# Recognition of RsbW by a nanobody

A tryptophan, its broad indole ring set on a helix alongside leucines and acidic residues, marks a face of the bacterial serine-protein kinase RsbW, the target in this study.

Target sequence: MKDEIIVPAIFENLSVIAEFLQEKIKQEHLASRKAWELLLVTDEICSHIIQFRKYDKTIDKLKIIWKAFPDMVEIIIETNGIPFNPLELNSPEDKKEEEEESLGGMGIHLVKKMVDEIKYIRTNNSNILRLKKYRRSVRNKYDK

Starting nanobody: EVQLVESGGGLVQAGGSLRLSCVASGIDLKKKRHAWYRQPPGNERDWVATIFHDMTPEADSVKGRFTVSRDNAKNTLYLQMNSLEPEDTATYYCWDKFERIWGQGTLVTVSS

Backbone model:
Amino acid sequence: MKDEIIVPAIFENLSVIAEFLQEKIKQEHLASRKAWELLLVTDEICSHIIQFRKYDKTIDKLKIIWKAFPDMVEIIIETNGIPFNPLELNSPEDKKEEEEESLGGMGIHLVKKMVDEIKYIRTNNSNILRLKKYRRSVRNKYDK
Amino acid sequence: EVQLVESGGGLVQAGGSLRLSCVASGIDLKKKRHAWYRQPPGNERDWVATIFHDMTPEADSVKGRFTVSRDNAKNTLYLQMNSLEPEDTATYYCWDKFERIWGQGTLVTVSS
Repeated sequence: MKDEIIVPAIFENLSVIAEFLQEKIKQEHLASRKAWELLLVTDEICSHIIQFRKYDKTIDKLKIIWKAFPDMVEIIIETNGIPFNPLELNSPEDKKEEEEESLGGMGIHLVKKMVDEIKYIRTNNSNILRLKKYRRSVRNKYDK
Repeated sequence: EVQLVESGGGLVQAGGSLRLSCVASGIDLKKKRHAWYRQPPGNERDWVATIFHDMTPEADSVKGRFTVSRDNAKNTLYLQMNSLEPEDTATYYCWDKFERIWGQGTLVTVSS
């Protein structure tokens, strides 16, 4: 079973990414809350990257990498294109879309709270987002 | 043409139950992210619960009382609301992540 998947950066492939991650998460026996948090975080970030294609058409694929360690799991989201941090609201249109998604109960600011560590890296002409979730519980809004 | 249409709202006494429906057309609900939101009178929309593949996380304020489900054959999302409280009074909306659309809403009023 592969530890990575590459898909065209289109909304229709969000379900393919989710199925890939669901299989990996299932193998790790994570608590169901941690599982859905990882799936929602990844879906929201990938959605934001796909939306950004209206500003940079050279983004054509999403690479999702899964890594499991004894104390945590890591998801890496990698794209090509111009420097773009999907965690930031960089244009008036981003801010308008964040307002609409906040009405949907999920915006980038809420997504950041669902993982234990999240870091943007620009290197080798790629945009790389690293998500980490520890196997030991760190309380989040759904545990309180 | 993509549409979400909520129904099933109404007046109910505290402690009662209602089931809301959200019928989708022009999109396939299967395996996609959908959510229920509510807007209490004079307030902002609040997240209620989400369905995403096999997972149905819910807001703390409704935990254990509301259940989201989906009938793929009918292309319909449901919200089963039990043990209703006056604070649950709101217009309830379904939302589709993929198309970024909202339904028109259905009003739920919970009386004392």

All structures and binding effects were computed rather than measured. Numbering is sequential along each chain, not by an antibody scheme. Substitutions were always in the binder, and each candidate was made from, and compared with, the best design so far.

## 1. R33I and D54N

After R33I in CDR1 and D54N in CDR2, the binder was predicted to bind more loosely. Each removed a charge, but neither this candidate nor the starting design could be placed reliably on RsbW, so contacts offered no explanation.

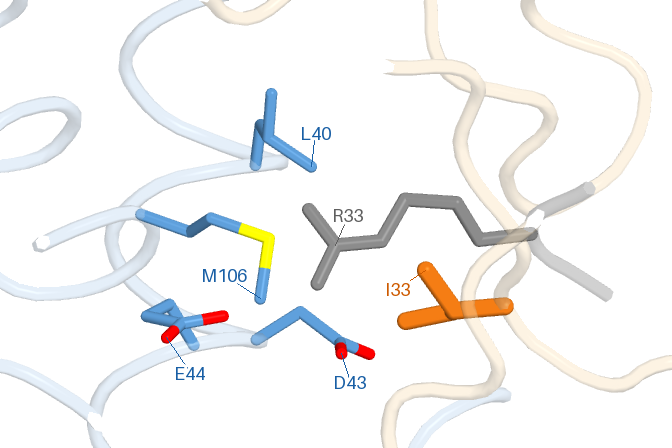
R33I near target L40, D43, E44 and M106, with the old side chain gray, the new one orange and target residues blue. Only one of the repeated predictions is pictured each time, with dashes for its possible hydrogen bonds; the discussion ignores those that don't recur across predictions.

## 2. F52R and F98M

With F52R in CDR2 and F98M in CDR3, modelled binding ended up worse. Both aromatic rings gave way to flexible chains, and the binding geometry remained uncertain.

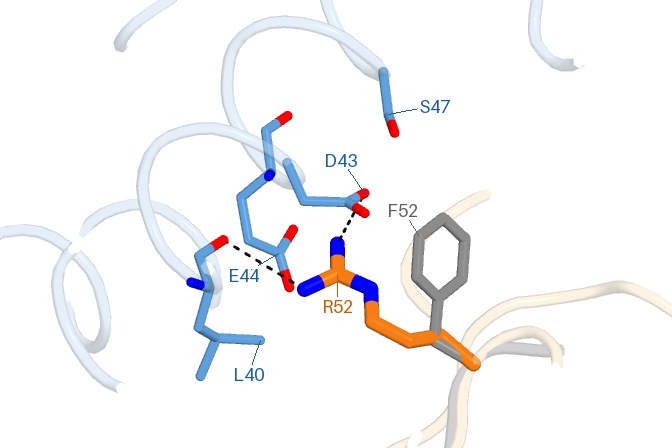
F52R near target L40, D43, E44 and S47, with the old binder laid onto the new pose.

## 3. K31H and R33K

For the CDR1 pair K31H and R33K, the prediction was impaired binding. Again no trustworthy arrangement emerged to explain it, and the starting design was retained.

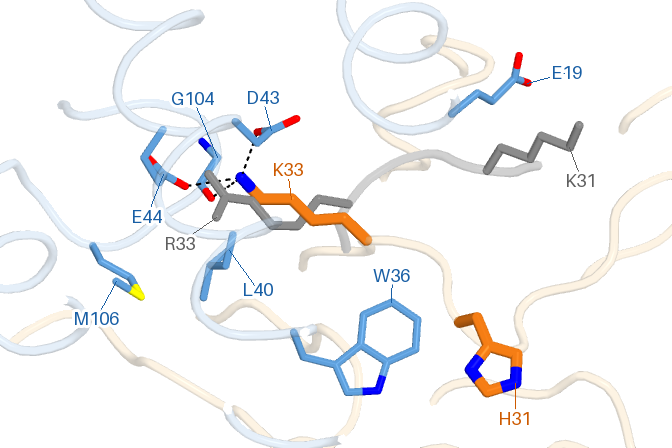
K31H and R33K near target E19, W36, L40, D43 and E44.

## 4. E58L and W95Y

The candidate with E58L in CDR2 and W95Y in CDR3 was predicted to bind far more strongly than the starting design. It also adopted a well-defined pose, in which binder Y95 hydrogen-bonded to target E97 and lay against E101. Binder L58 made no lasting contact, although removing a negative charge may have eased the approach to an acidic surface. Their contributions could not be separated, and both were carried forward.

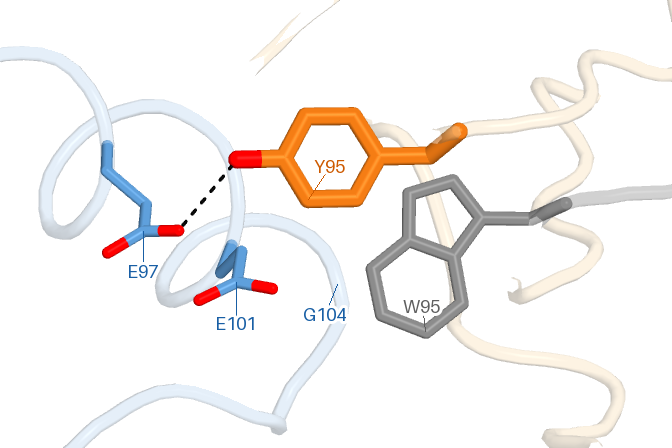
W95Y beside target E97, E101 and G104.

## 5. F98N

After F98N in CDR3, the binder was expected to hold more loosely. Like the phenylalanine, asparagine touched target F11 and made a backbone hydrogen bond to Q51, and it added a hydrogen bond to S47. However, binder Y37 and Y95 no longer rested against target E101. A small amide was probably a poor replacement for a ring beside F11, even with the extra bond. F98 stayed.

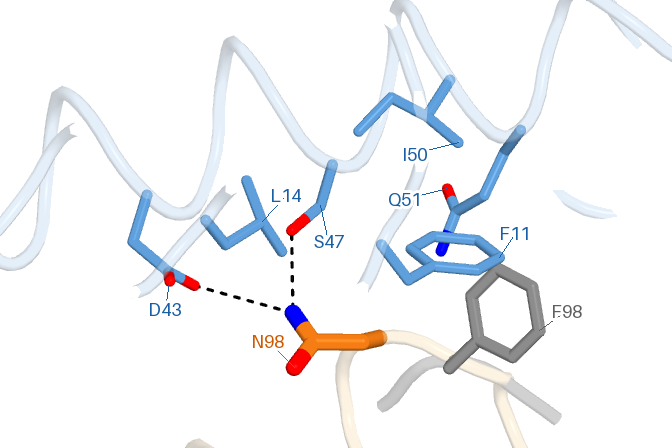
F98N among target F11, L14, D43, S47 and Q51.

## 6. K32L and H53G

As for K32L in CDR1 and H53G in CDR2, predicted binding ended up far worse. Binder K32 had lacked a persistent contact, whereas H53 had leaned on target S15 and E19. Glycine removed that side chain and may have loosened the loop, though K32L could also have contributed. The pose became uncertain, and both were discarded.

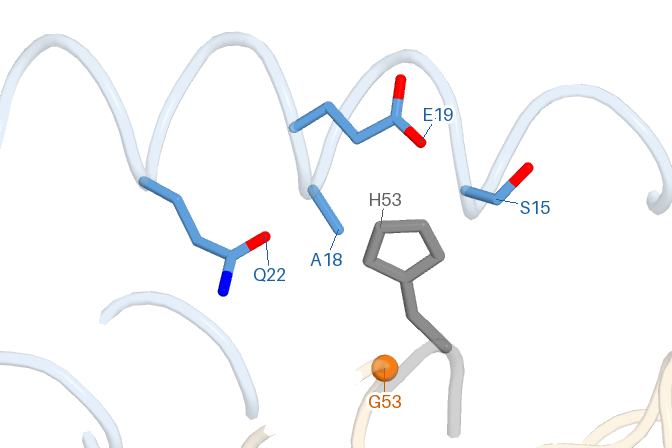
H53G near target S15, A18, E19 and Q22.

## 7. M55Q and F98Y

Combining M55Q in CDR2 with F98Y gave greatly improved binding in the model. Binder Y98 preserved the contacts with target F11 and Q51, reached L14, D43 and S47, and hydrogen-bonded to D43. Tyrosine plausibly suited this mixed patch by offering a ring to the hydrophobic residues and a hydroxyl to the carboxylate. Binder residue 55 moved from target L39 to W36, while backbone bonds from the framework to target G104 were lost. The pair entered the best design so far.

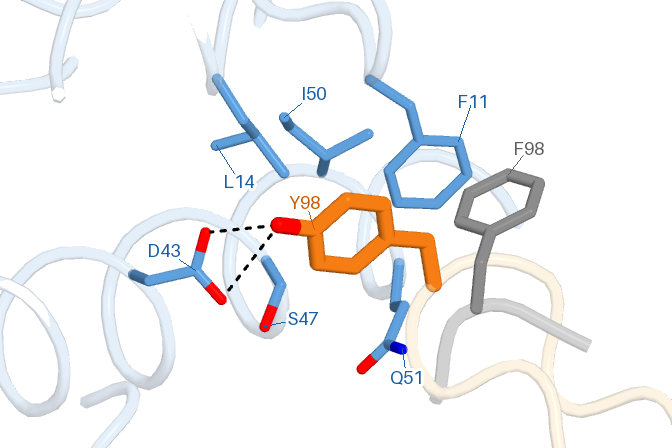
F98Y among target F11, L14, D43, S47 and Q51.

## 8. Q55M and R100N

The candidate carrying Q55M and, in CDR3, R100N was predicted to bind far less strongly than the best design so far. Binder R100 had formed salt bridges with target D94 and E97 and a hydrogen bond with Q51; the short, neutral asparagine merely touched E101. M55 regained target L39, but the pose shifted and binder Y95 lost its bond to target E97. Lost charge pairing was a likely cause, and neither substitution was kept.

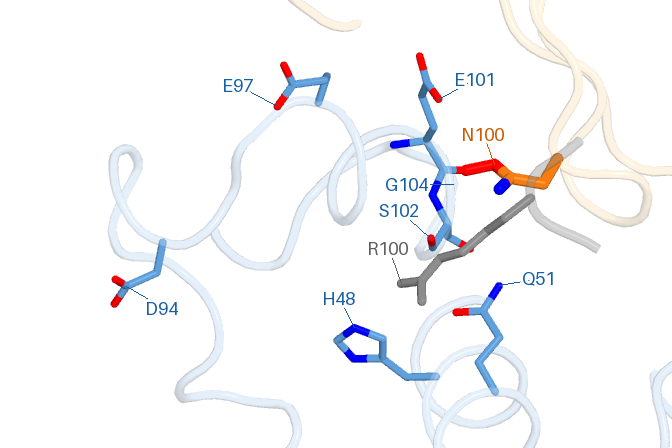
R100N near target Q51, D94, E97 and E101.

## 9. T50V and R100H

After T50V in CDR2 and R100H, computed binding was weaker. Binder residue 50 only grazed target M106 in either form, with valine also brushing L40. Histidine, shorter than arginine and mostly uncharged, lay against target E97 without forming salt bridges, which probably mattered more. Binder K31 also lost its salt bridge to target E19. The candidate was set aside.

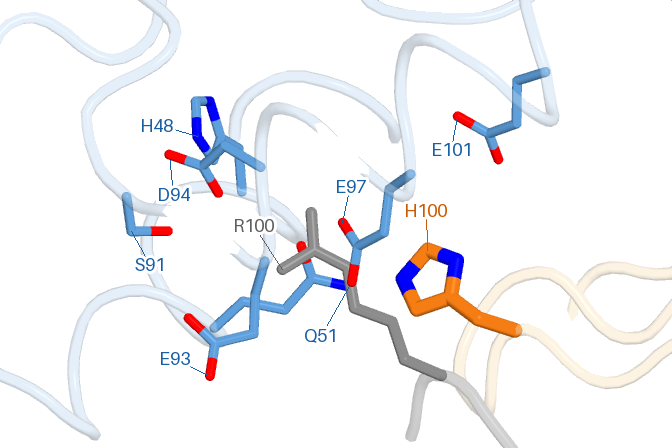
R100H near target Q51, E93, D94 and E97.

## 10. H53I and Y95W

With H53I and Y95W, the binder ended up with better predicted binding. H53 had by now only skimmed target A18 and Q22, whereas isoleucine met L39 in a natural hydrophobic pairing. Binder W95 exchanged the hydrogen bond to target E97 for broad contact with E97 and E101. Binder R33 gained a salt bridge to target E101, and K31 traded its salt bridge with E19 for a hydrogen bond to Q22.

Both substitutions were kept. Restoring the original tryptophan suggested that tyrosine was not essential to the pose first seen in candidate 4.

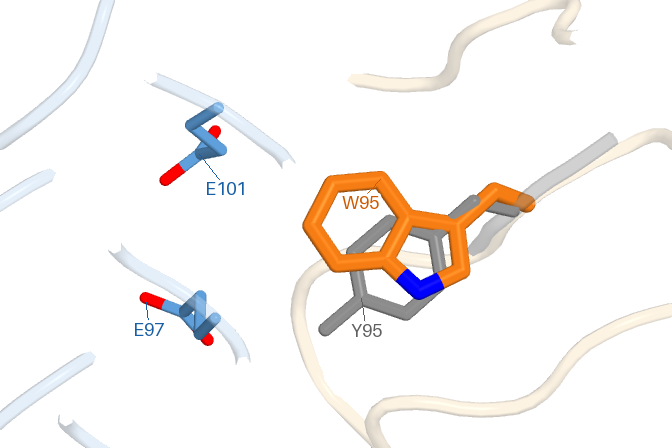
Y95W beside target E97 and E101.

## 11. R33M and R100K

For R33M with R100K, the model indicated severely impaired binding. Binder R33 had lain along target L40 while forming salt bridges with D43, E44 and E101; methionine preserved the nonpolar contact but could not pair charges. Binder K100 bridged to target E97 and E101 but abandoned Q51, E93 and D94. Either loss could have been costly, and both arginines stayed.

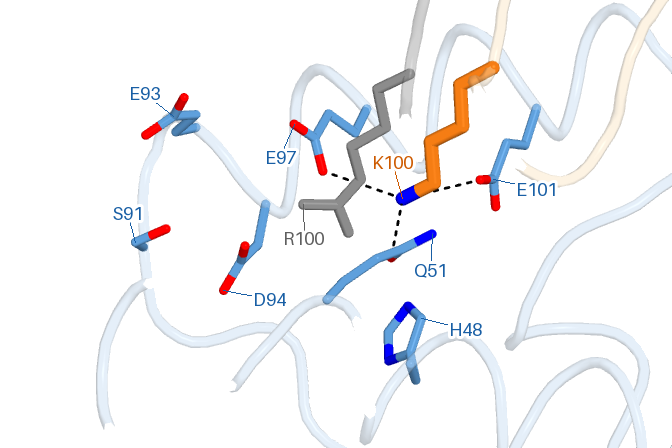
R100K near target Q51, E93, D94, E97 and E101.

## 12. G26F and R33K

The candidate with G26F and R33K, both in CDR1, was predicted to bind much less strongly. Binder G26 had just brushed target E12, and phenylalanine found no stable partner. K33 held target L40, D43 and E44 but missed E101, and the pose shifted. Arginine's wider guanidinium may span these acids better, although replacing glycine could also have strained the loop. Neither was retained.

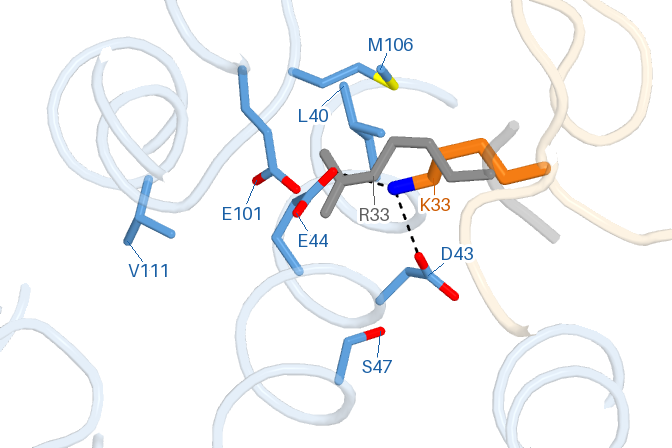
R33K near target L40, D43, E44 and E101.

## 13. Y98S and R100A

After Y98S and R100A, the binder was expected to bind far more loosely. Serine retained only target F11 from tyrosine's patch, and alanine made no sustained contact. Shortening both side chains stripped CDR3 of much of its packing and charge pairing, a likely explanation. The candidate was dropped.

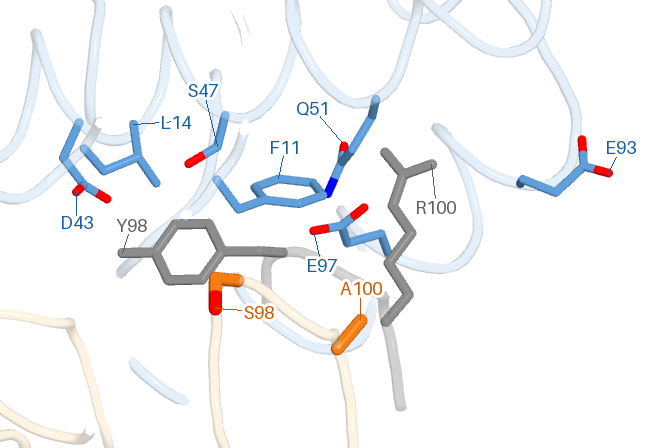
Y98S and R100A near target F11, D43, Q51, E93 and E97.

## 14. K31R and F52W

As for K31R and F52W, modelled binding ended up much worse. Despite keeping the charge, binder R31 lost lysine's contacts with target E19 and Q22. W52 covered target W36, L39, L40 and D43 as phenylalanine had, but without the backbone hydrogen bond to W36. Binder R33 also left target L40, perhaps crowded by the larger ring. Both were rejected.

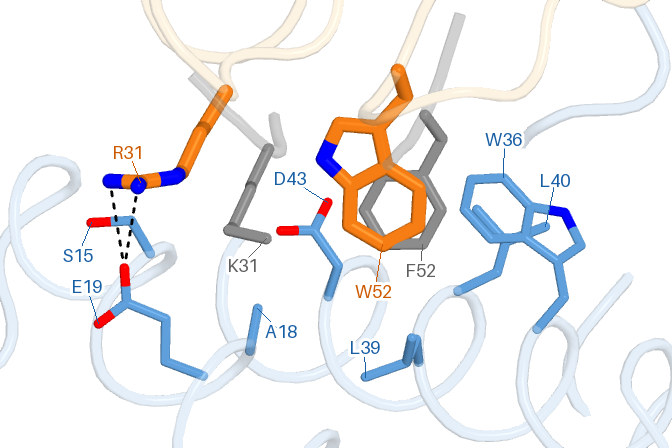
K31R and F52W near target E19, W36, L39, L40 and D43.

## 15. E99Y

For E99Y in CDR3, the prediction was improved binding. Both side chains touched target F11, but tyrosine offered an aromatic partner and removed a negative charge facing an acidic site; either could explain the gain. Binder K97 also acquired a hydrogen bond to target S47, and K31 reached S15. The substitution was kept.

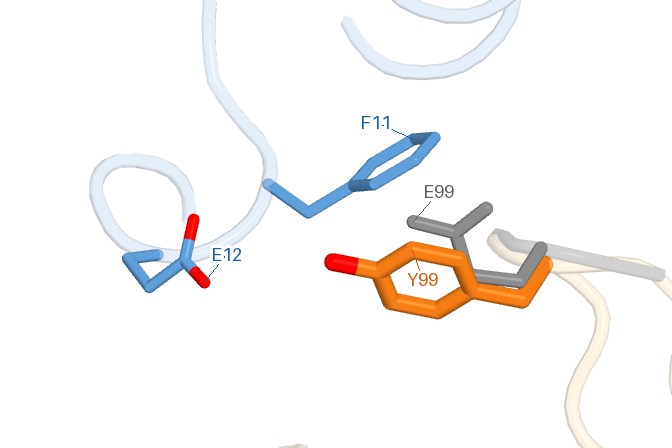
E99Y beside target F11 and E12.

## The resulting design and its interface

Candidate 15 was the best overall, with a confidently modelled interface and far stronger predicted binding than the starting nanobody. It carried H53I, M55Q, E58L, F98Y and E99Y.

Final sequence: EVQLVESGGGLVQAGGSLRLSCVASGIDLKKKRHAWYRQPPGNERDWVATIFIDQTPLADSVKGRFTVSRDNAKNTLYLQMNSLEPEDTATYYCWDKYYRIWGQGTLVTVSS

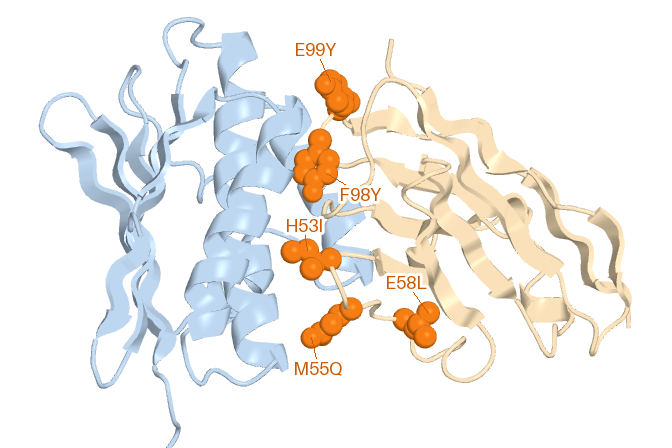
The final complex, with the target pale blue, the binder pale orange and side chains differing from the start as orange spheres.

The predictions favored positive charge opposite the target's acids. Binder R33 engaged target D43, E44 and E101, while R100 reached D94, E97 and Q51. Binder K97 paired with target E44 and E97, K30 with E19, and framework R45 with E100; these positions were never varied.

They also favored well-fitted rings and aliphatic groups: binder Y98 and Y99 at target F11, with Y98 bonding to D43; F52 against W36, L39 and L40; and I53 against L39. Binder Q55 lay on target W36, W95 met E101, and framework Y37 and W47 covered L103.

The predictions argued against small side chains at binder 98, glycine at 53, glutamate at 99 and replacement of either R33 or R100. Even conservative exchanges, such as lysine for those arginines, K31R or F52W, appeared only in candidates with weaker computed binding. Most came in pairs, so the evidence for individual positions was firmest for the single substitutions at 98 and 99, where the predictions favored an aromatic ring.